Biochemist: What surface does our nanobody cover on the copper chaperone CopZ from Halogranum?

The target sequence is MSHRERLTVTAIDCTGCKETILRALQRVDGVQRATVDHLSGTVEVLVDGDVSVGDLRATMERLGYDANP

The starting nanobody is QVQLQESGGGLVQAGGSLRLSCVASGRTSSDVVDVWFRQAPGKERKFVAAIDNDGTSYAESVKGRFTISRDNAKNTVHLQMNSLKPEDTAVYYCHSAEYGTPGAYWGKGTQVTVSS

Computed backbone of the complex, before any changes:
């Protein structure tokens, strides 16, 4: 049921960026928890159902960040 | 169909202040995140500040100097920029994303030039 998805997001270089990303991910249906490492640009998300890395990438891109799995 | 229009850019001496505005037209949702990004010539677009119903966030390089605010009744986001430095020289873009829908929009940008 639950699984982890990971993507790399460019231009994360501050704690404020991290907070914005976490708030947006919390509003995605099926996201249980998220972590962001701004030093590596890694976003890990624990999701349930059929939430895909593509859905998460689209969310990051809507926030103005470039994201790659 | 949402359109964003920035204003308030210009030329200012180091230590000066500017206030940017971003007006959204055609928007009906209040559950949005509004973001200022900036892009210097030859560089990647960088996060500056964000505001949503839950609060504000700032890039470390602008914290304490810039203040983002939002007037939801006027669909306007402001960026108050104080203690400007030549390093703040860039095109500033407003960006808006609606929660719960796939809508995301960019303005055309406004130039800010800080001379030393």
């Amino acid at each position: 049921m639950s699984h982890r998805e990971r993507l790399t997001v460019t231009a994360i270089d501050c704690t404020g960026c991290k907070e914005t990303i976490l708030r947006a991910l919390q509003r995605v249906d099926g996201v249980q928890r998220a972590t962001v490492d701004h030093l590596s640009g890694t976003v890990e998300v624990l999701v349930d159902g059929d939430v895909s890395v593509g859905d998460l990438r689209a969310t990051m891109e809507r926030l103005g960040y470039d994201a790659n799995p | 169909q949402v359109q964003l229009q920035e204003s308030g850019g210009g030329l200012v001496q180091a230590g000066g202040s500017l206030r940017l505005s971003c007006v959204a037209s055609g928007r009906t949702s209040s559950d949005v995140v509004d973001v200022w990004f900036r892009q210097a010539p030859g560089k990647e677009r960088k996060f500056v500040a964000a505001i949503d119903n839950d609060g504000t966030s700032y890039a470390e390089s602008v914290k304490g100097r810039f203040t983002i605010s939002r007037d939801n009744a006027k669909n306007t986001v402001h960026l108050q920029m104080n203690s400007l430095k030549p390093e703040d020289t860039a095109v500033y873009y407003c960006h808006s994303a609606e929660y719960g829908t796939p809508g995301a929009y960019w303005g055309k940008g406004t130039q800010v030039t800080v001379s030393s």

Structural biologist: It covers parts of two helices and the adjoining loops, using both its CDRs and its framework. All structures and binding outcomes here come from prediction, not measurement. Numbering runs sequentially along each chain, with no antibody scheme.

Biochemist: The first mutant is V33L, in the nanobody's CDR1, where valine only grazes target T20 and L63. What happens?

Structural biologist: It is predicted to strengthen binding greatly and becomes the running best. L33 packs against T20, as nanobody F47 and A50 now do, although some hydrogen bonds to the target backbone go. Leucine's extra reach probably completes a nonpolar patch around the threonine's methyl group.

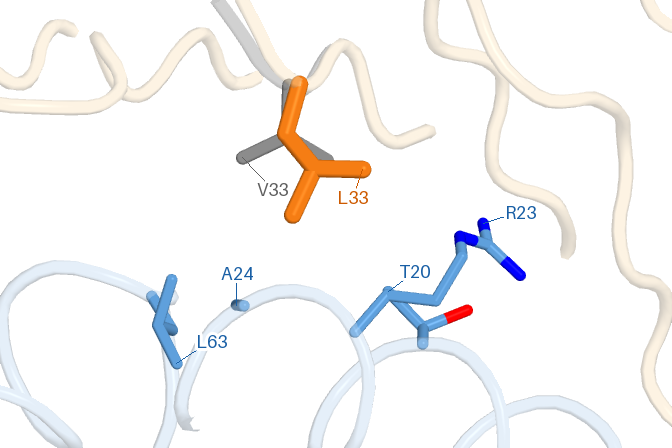
V33L beside T20, R23, A24 and L63, with the old side chain gray, the new one orange and target residues blue. Here and below, any dashes link polar atoms that lie close in one sampled model; the text follows the consensus of the predictions, so the two can differ.

Biochemist: What about A50D, G55A and S57G together in CDR2? A50 rests on target T20, G55 brushes R23, and S57 lies against G16 while hydrogen-bonding to E19 and R23.

Structural biologist: Computed binding drops sharply, and no reliable pose emerges. Putting a charge against T20 or removing serine's hydroxyl could be costly, but the substitutions can't be judged separately.

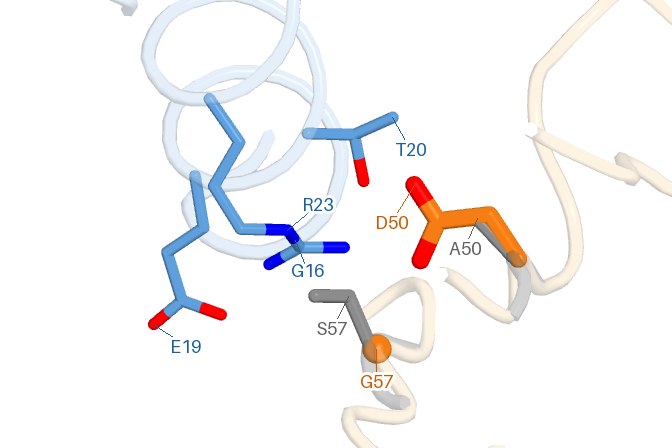
S57G and A50D, overlaid on the earlier pose, near target G16, E19, T20 and R23.

Biochemist: And G100N, at a CDR3 glycine with no lasting target contact?

Structural biologist: The calculation disfavors it. N100 makes no lasting contact either, and nanobody F47 loses its packing on target T20. The contacts don't explain that distant effect.

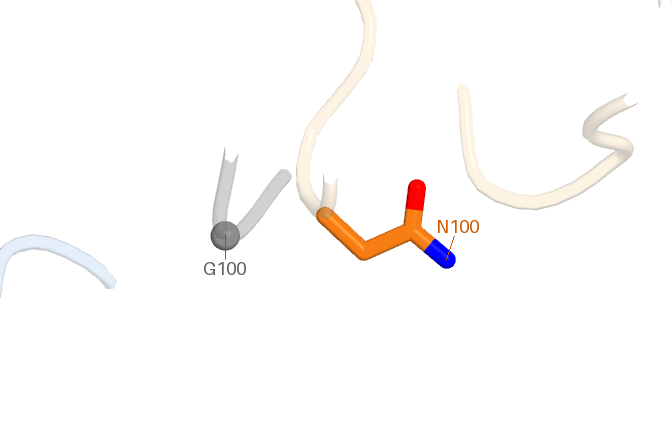
G100N, with no target residue near enough to draw.

Biochemist: E98 in CDR3 has a backbone hydrogen bond with target R62. How does E98D fare?

Structural biologist: Computed binding falls a long way. D98 hardly reaches R62, and nanobody E44, R45 and A50 lose contacts with target T10, D66 and T20, respectively. The charge is unchanged, so the shorter side chain may reshape the loop.

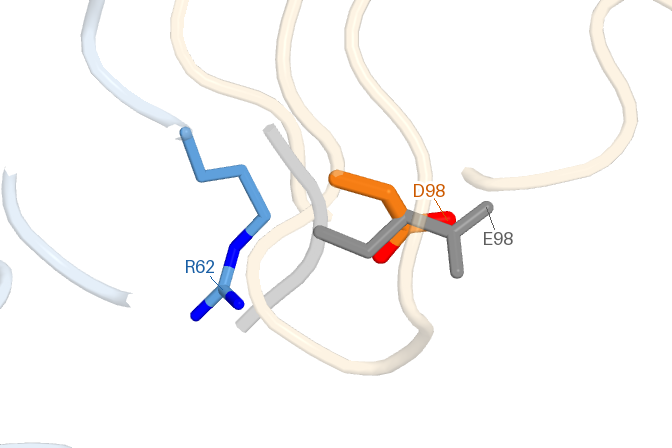
E98D beside target R62.

Biochemist: Suppose we combine L33Y, Y58R and P102L. L33 packs on target T20, while Y58 in CDR2 and P102 in CDR3 just skim G16 and R62.

Structural biologist: That mutant is strongly disfavored by the calculation, with no dependable placement on the target. Tyrosine may crowd T20, though either other substitution could be responsible.

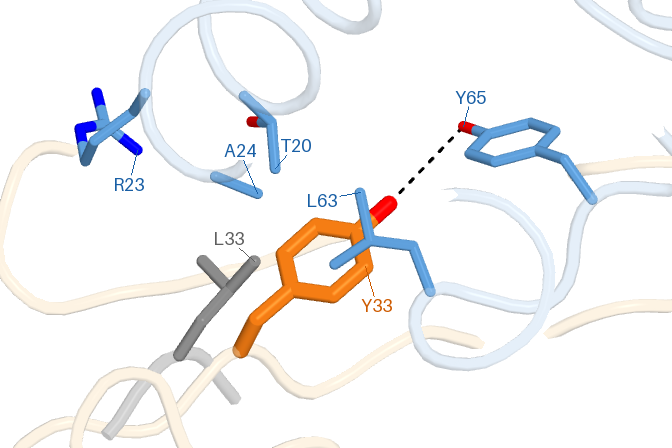
L33Y among target T20, R23, A24, L63 and Y65.

Biochemist: What does G55T do alone, where the glycine brushes target R23?

Structural biologist: It is predicted to weaken binding severely, leaving the pose uncertain. This CDR2 turn may need a backbone shape that glycine adopts easily and branched threonine resists.

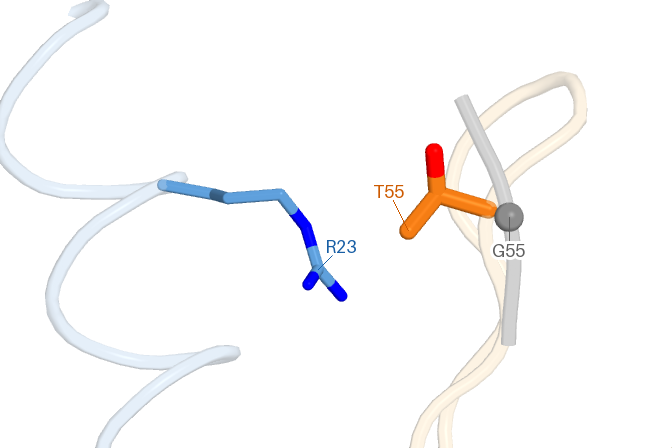
G55T near target R23.

Biochemist: Take A97I, Y99G and G103E in CDR3. A97 lightly touches target R62 and L63, Y99 packs on A24 and R27, and G103 grazes R62.

Structural biologist: Computed binding goes far down, and the complex can't be modelled confidently. Losing the tyrosine ring's broad contact is a plausible cause, but this mutant doesn't isolate it.

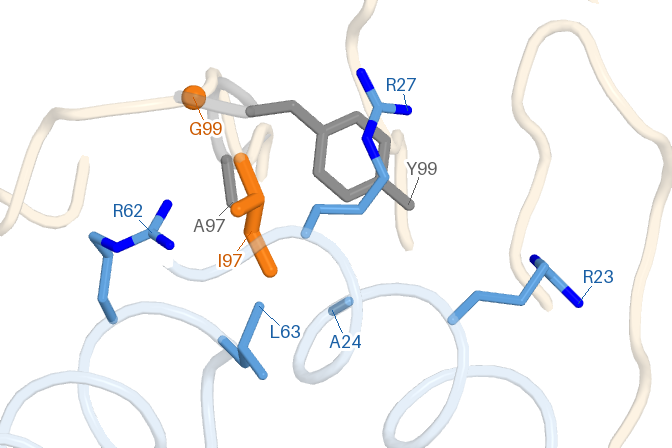
A97I and Y99G, overlaid on the earlier pose, with target R23, A24, R27, R62 and L63.

Biochemist: H95, at the base of CDR3, hydrogen-bonds to the backbone of target R62 and packs on L63 and G64. What about H95Q?

Structural biologist: The calculation heavily disfavors it and finds no convincing pose. Glutamine can also hydrogen-bond, so the flat, rigid ring probably matters for fitting against this helix end.

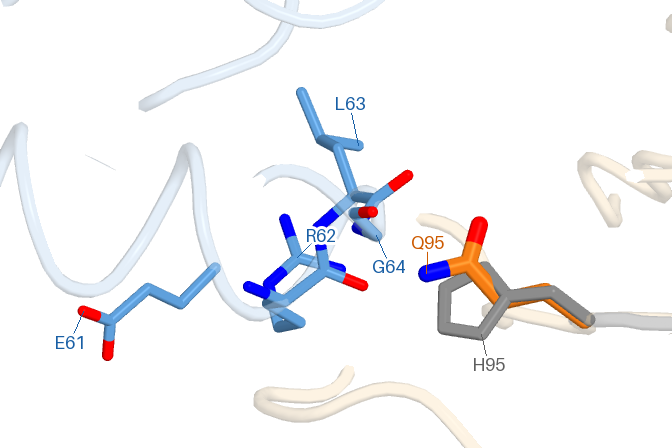
H95Q, overlaid on the earlier pose, by target E61, R62, L63 and G64.

Biochemist: How about L33M, replacing the leucine that sits against target T20?

Structural biologist: Computed binding goes down. M33 still packs on T20, and nanobody T101 gains a backbone hydrogen bond with R62, but framework E44, R45 and E60 lose polar contacts with target T10, D66 and T15. Leucine may seat the nanobody better than flexible methionine or shorter valine.

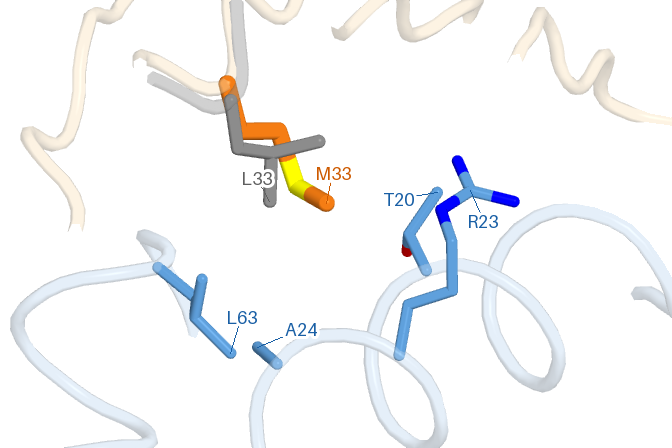
L33M with target T20, R23, A24 and L63.

Biochemist: And A97G, where alanine has only glancing contact with target R62 and L63?

Structural biologist: A large loss of binding is predicted, with no trustworthy pose. Removing the methyl group may loosen CDR3 or leave a gap beside L63.

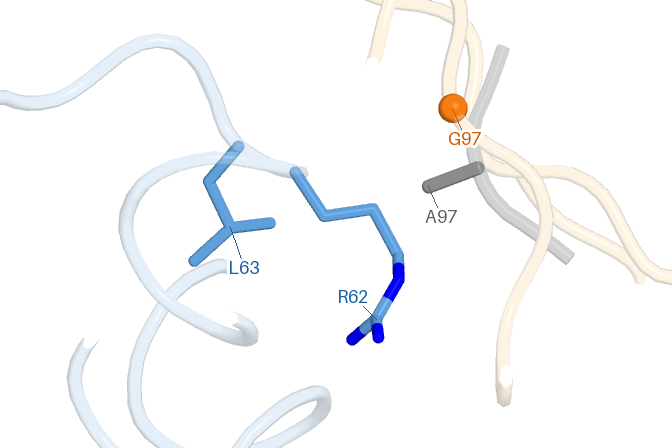
A97G next to target R62 and L63.

Biochemist: D52 in CDR2 forms a salt bridge with target R23. What does D52E do?

Structural biologist: It is strongly disfavored by the calculation, and the docking becomes unreliable. Charge alone seems insufficient: the extra methylene may misplace the carboxylate or disturb the loop.

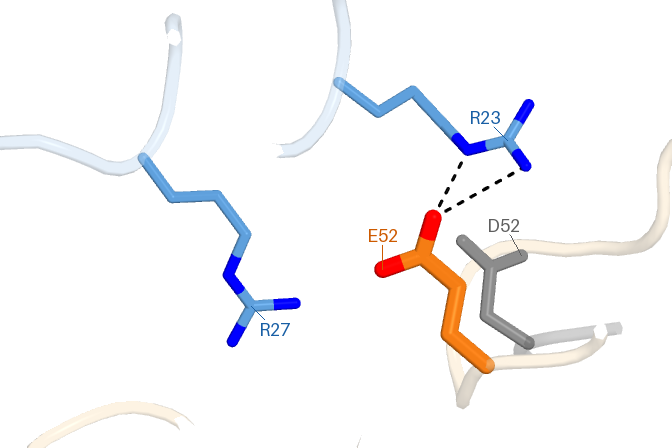
D52E near target R23 and R27.

Biochemist: What comes of P102Y, given that the proline only skims target R62?

Structural biologist: It is predicted to weaken binding. Y102 does pack on R62, but the salt bridge from nanobody R45 to target D66 disappears. The bulky ring may shift the nanobody enough to offset its new contact.

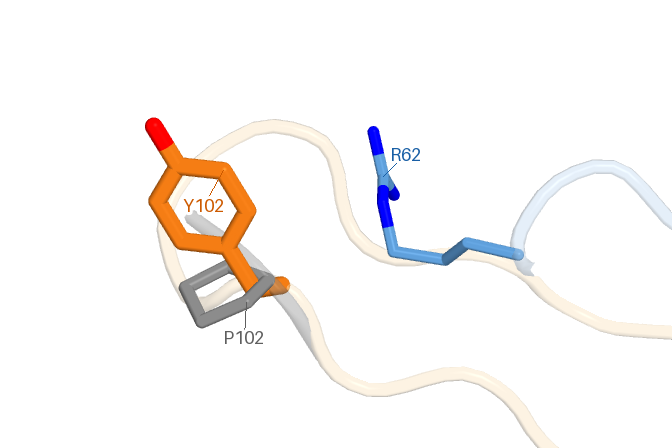
P102Y beside target R62.

Biochemist: Consider S57N, A97L and P102Q together. S57 packs on target G16 and hydrogen-bonds to E19 and R23; A97 grazes R62 and L63, and P102 grazes R62.

Structural biologist: Computed binding goes up, making this the running best. N57 stays against G16 but hydrogen-bonds to T20 instead, L97 packs on L63, and Q102 lies against R62 with a backbone hydrogen bond. Nanobody E98 loses its bond to R62, H95 its packing on G64, and R45 its bridge to D66. Fuller packing along that helix may outweigh the losses, but no single substitution can be credited.

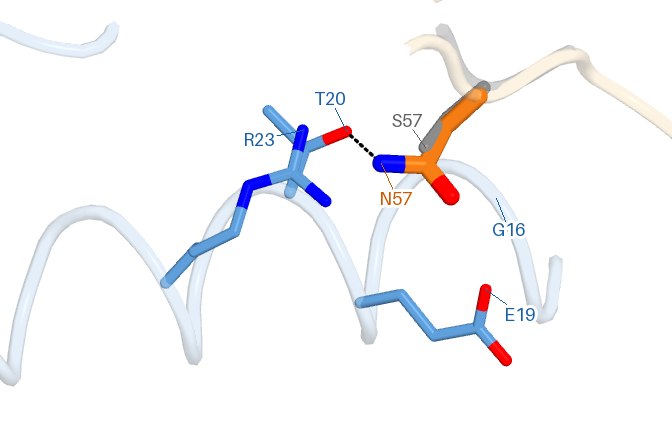
S57N with target G16, E19, T20 and R23.

Biochemist: On that background, what about Y58S? The tyrosine scarcely meets target G16.

Structural biologist: The predicted weakening is large. S58 still just brushes G16, and nanobody L97 gains packing on R62, but E44 leaves target T10 and A11, and H95 comes off L63. The ring may support the nanobody's own binding surface.

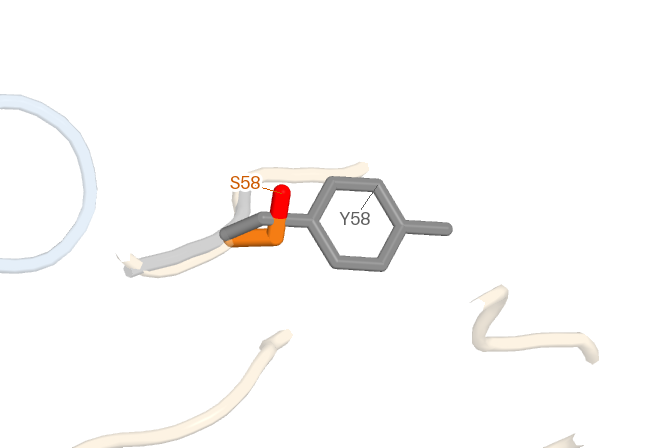
Y58S, with no target residue within drawing range.

Biochemist: D31 in CDR1 makes a salt bridge with target R27. And D31P?

Structural biologist: Computed binding plunges, and no pose is credible. Proline removes the charge and constrains the backbone, and either could account for it.

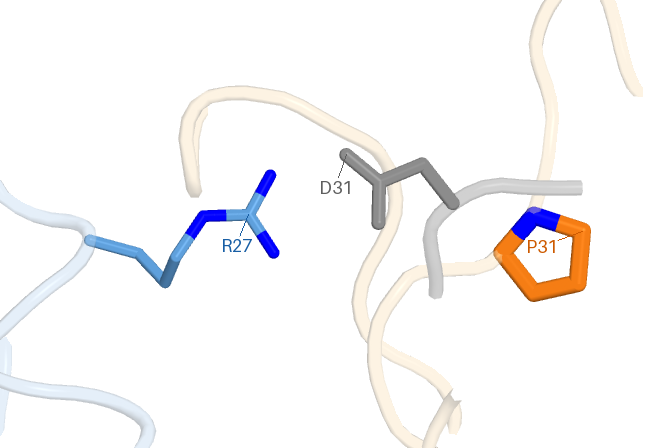
D31P, overlaid on the earlier pose, near target R27.

Biochemist: What does G100N do in the current running best, where the glycine still has no persistent target contact?

Structural biologist: This time the calculation favors it, and it is kept. N100 forms no stable contact itself, but nanobody N57 adds hydrogen bonds to target E19 and R23, and K46 packs on A11. L97's packing on L63 and Q102's hydrogen bond to R62 are lost. The reversal suggests an indirect effect that depends on the other substitutions.

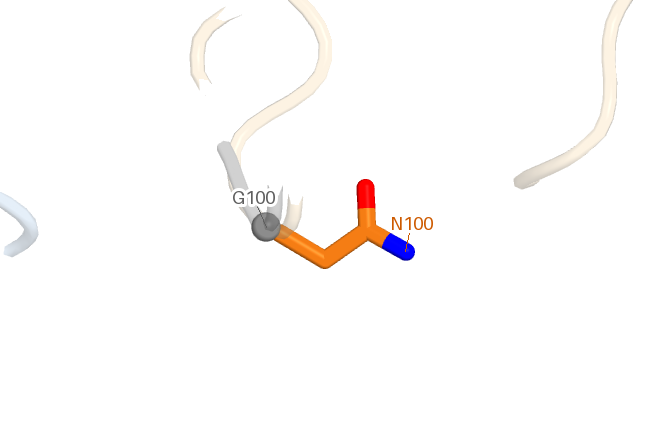
G100N, with no target residue close enough to show.

Biochemist: Which design is best overall?

Structural biologist: That last mutant, carrying V33L, S57N, A97L, G100N and P102Q. Its interface is modelled confidently, and it is predicted to bind far better than the start.

Its sequence is QVQLQESGGGLVQAGGSLRLSCVASGRTSSDVLDVWFRQAPGKERKFVAAIDNDGTNYAESVKGRFTISRDNAKNTVHLQMNSLKPEDTAVYYCHSLEYNTQGAYWGKGTQVTVSS

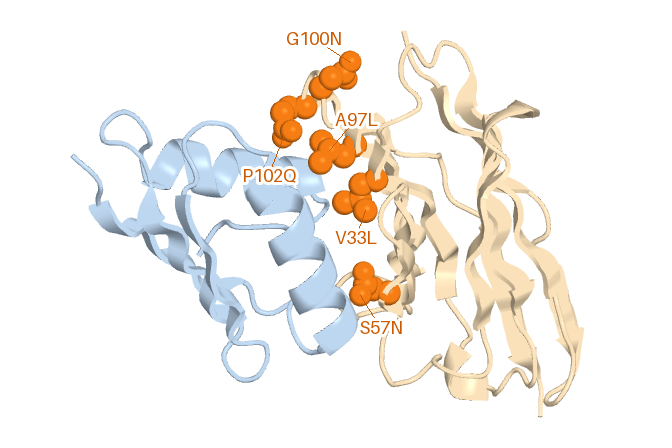
The whole final complex, with the target pale blue, the nanobody pale orange and side chains that differ from the start as orange spheres.

Biochemist: So what does this target want from a binder?

Structural biologist: The predictions favor nonpolar packing around target T20, from nanobody L33, F47 and A50, with leucine the best residue tried at 33. Target R23 and R27 suit acidic partners: D31, D54 and D52, where aspartate is preferred to glutamate. Nanobody Y99 covers A24 and R27, while N57 offers hydrogen bonds to E19, T20 and R23.

Across target R62 to Y65, the models favor histidine at nanobody position 95, with packing from F37, Q102, A104 and W106, and R45 bonding to the backbone of G64. Framework E44, K46 and E60 supply polar contacts to target T10, D13 and T15.

In the nanobody, the calculation argues against proline at 31, threonine at 55, tyrosine at 102, and trimming Y58, E98 or the side chain at 97, even where direct contact is light. Asparagine at 100 is favored only alongside N57, L97 and Q102 in these comparisons, so a substitution has to be judged in the design that will carry it.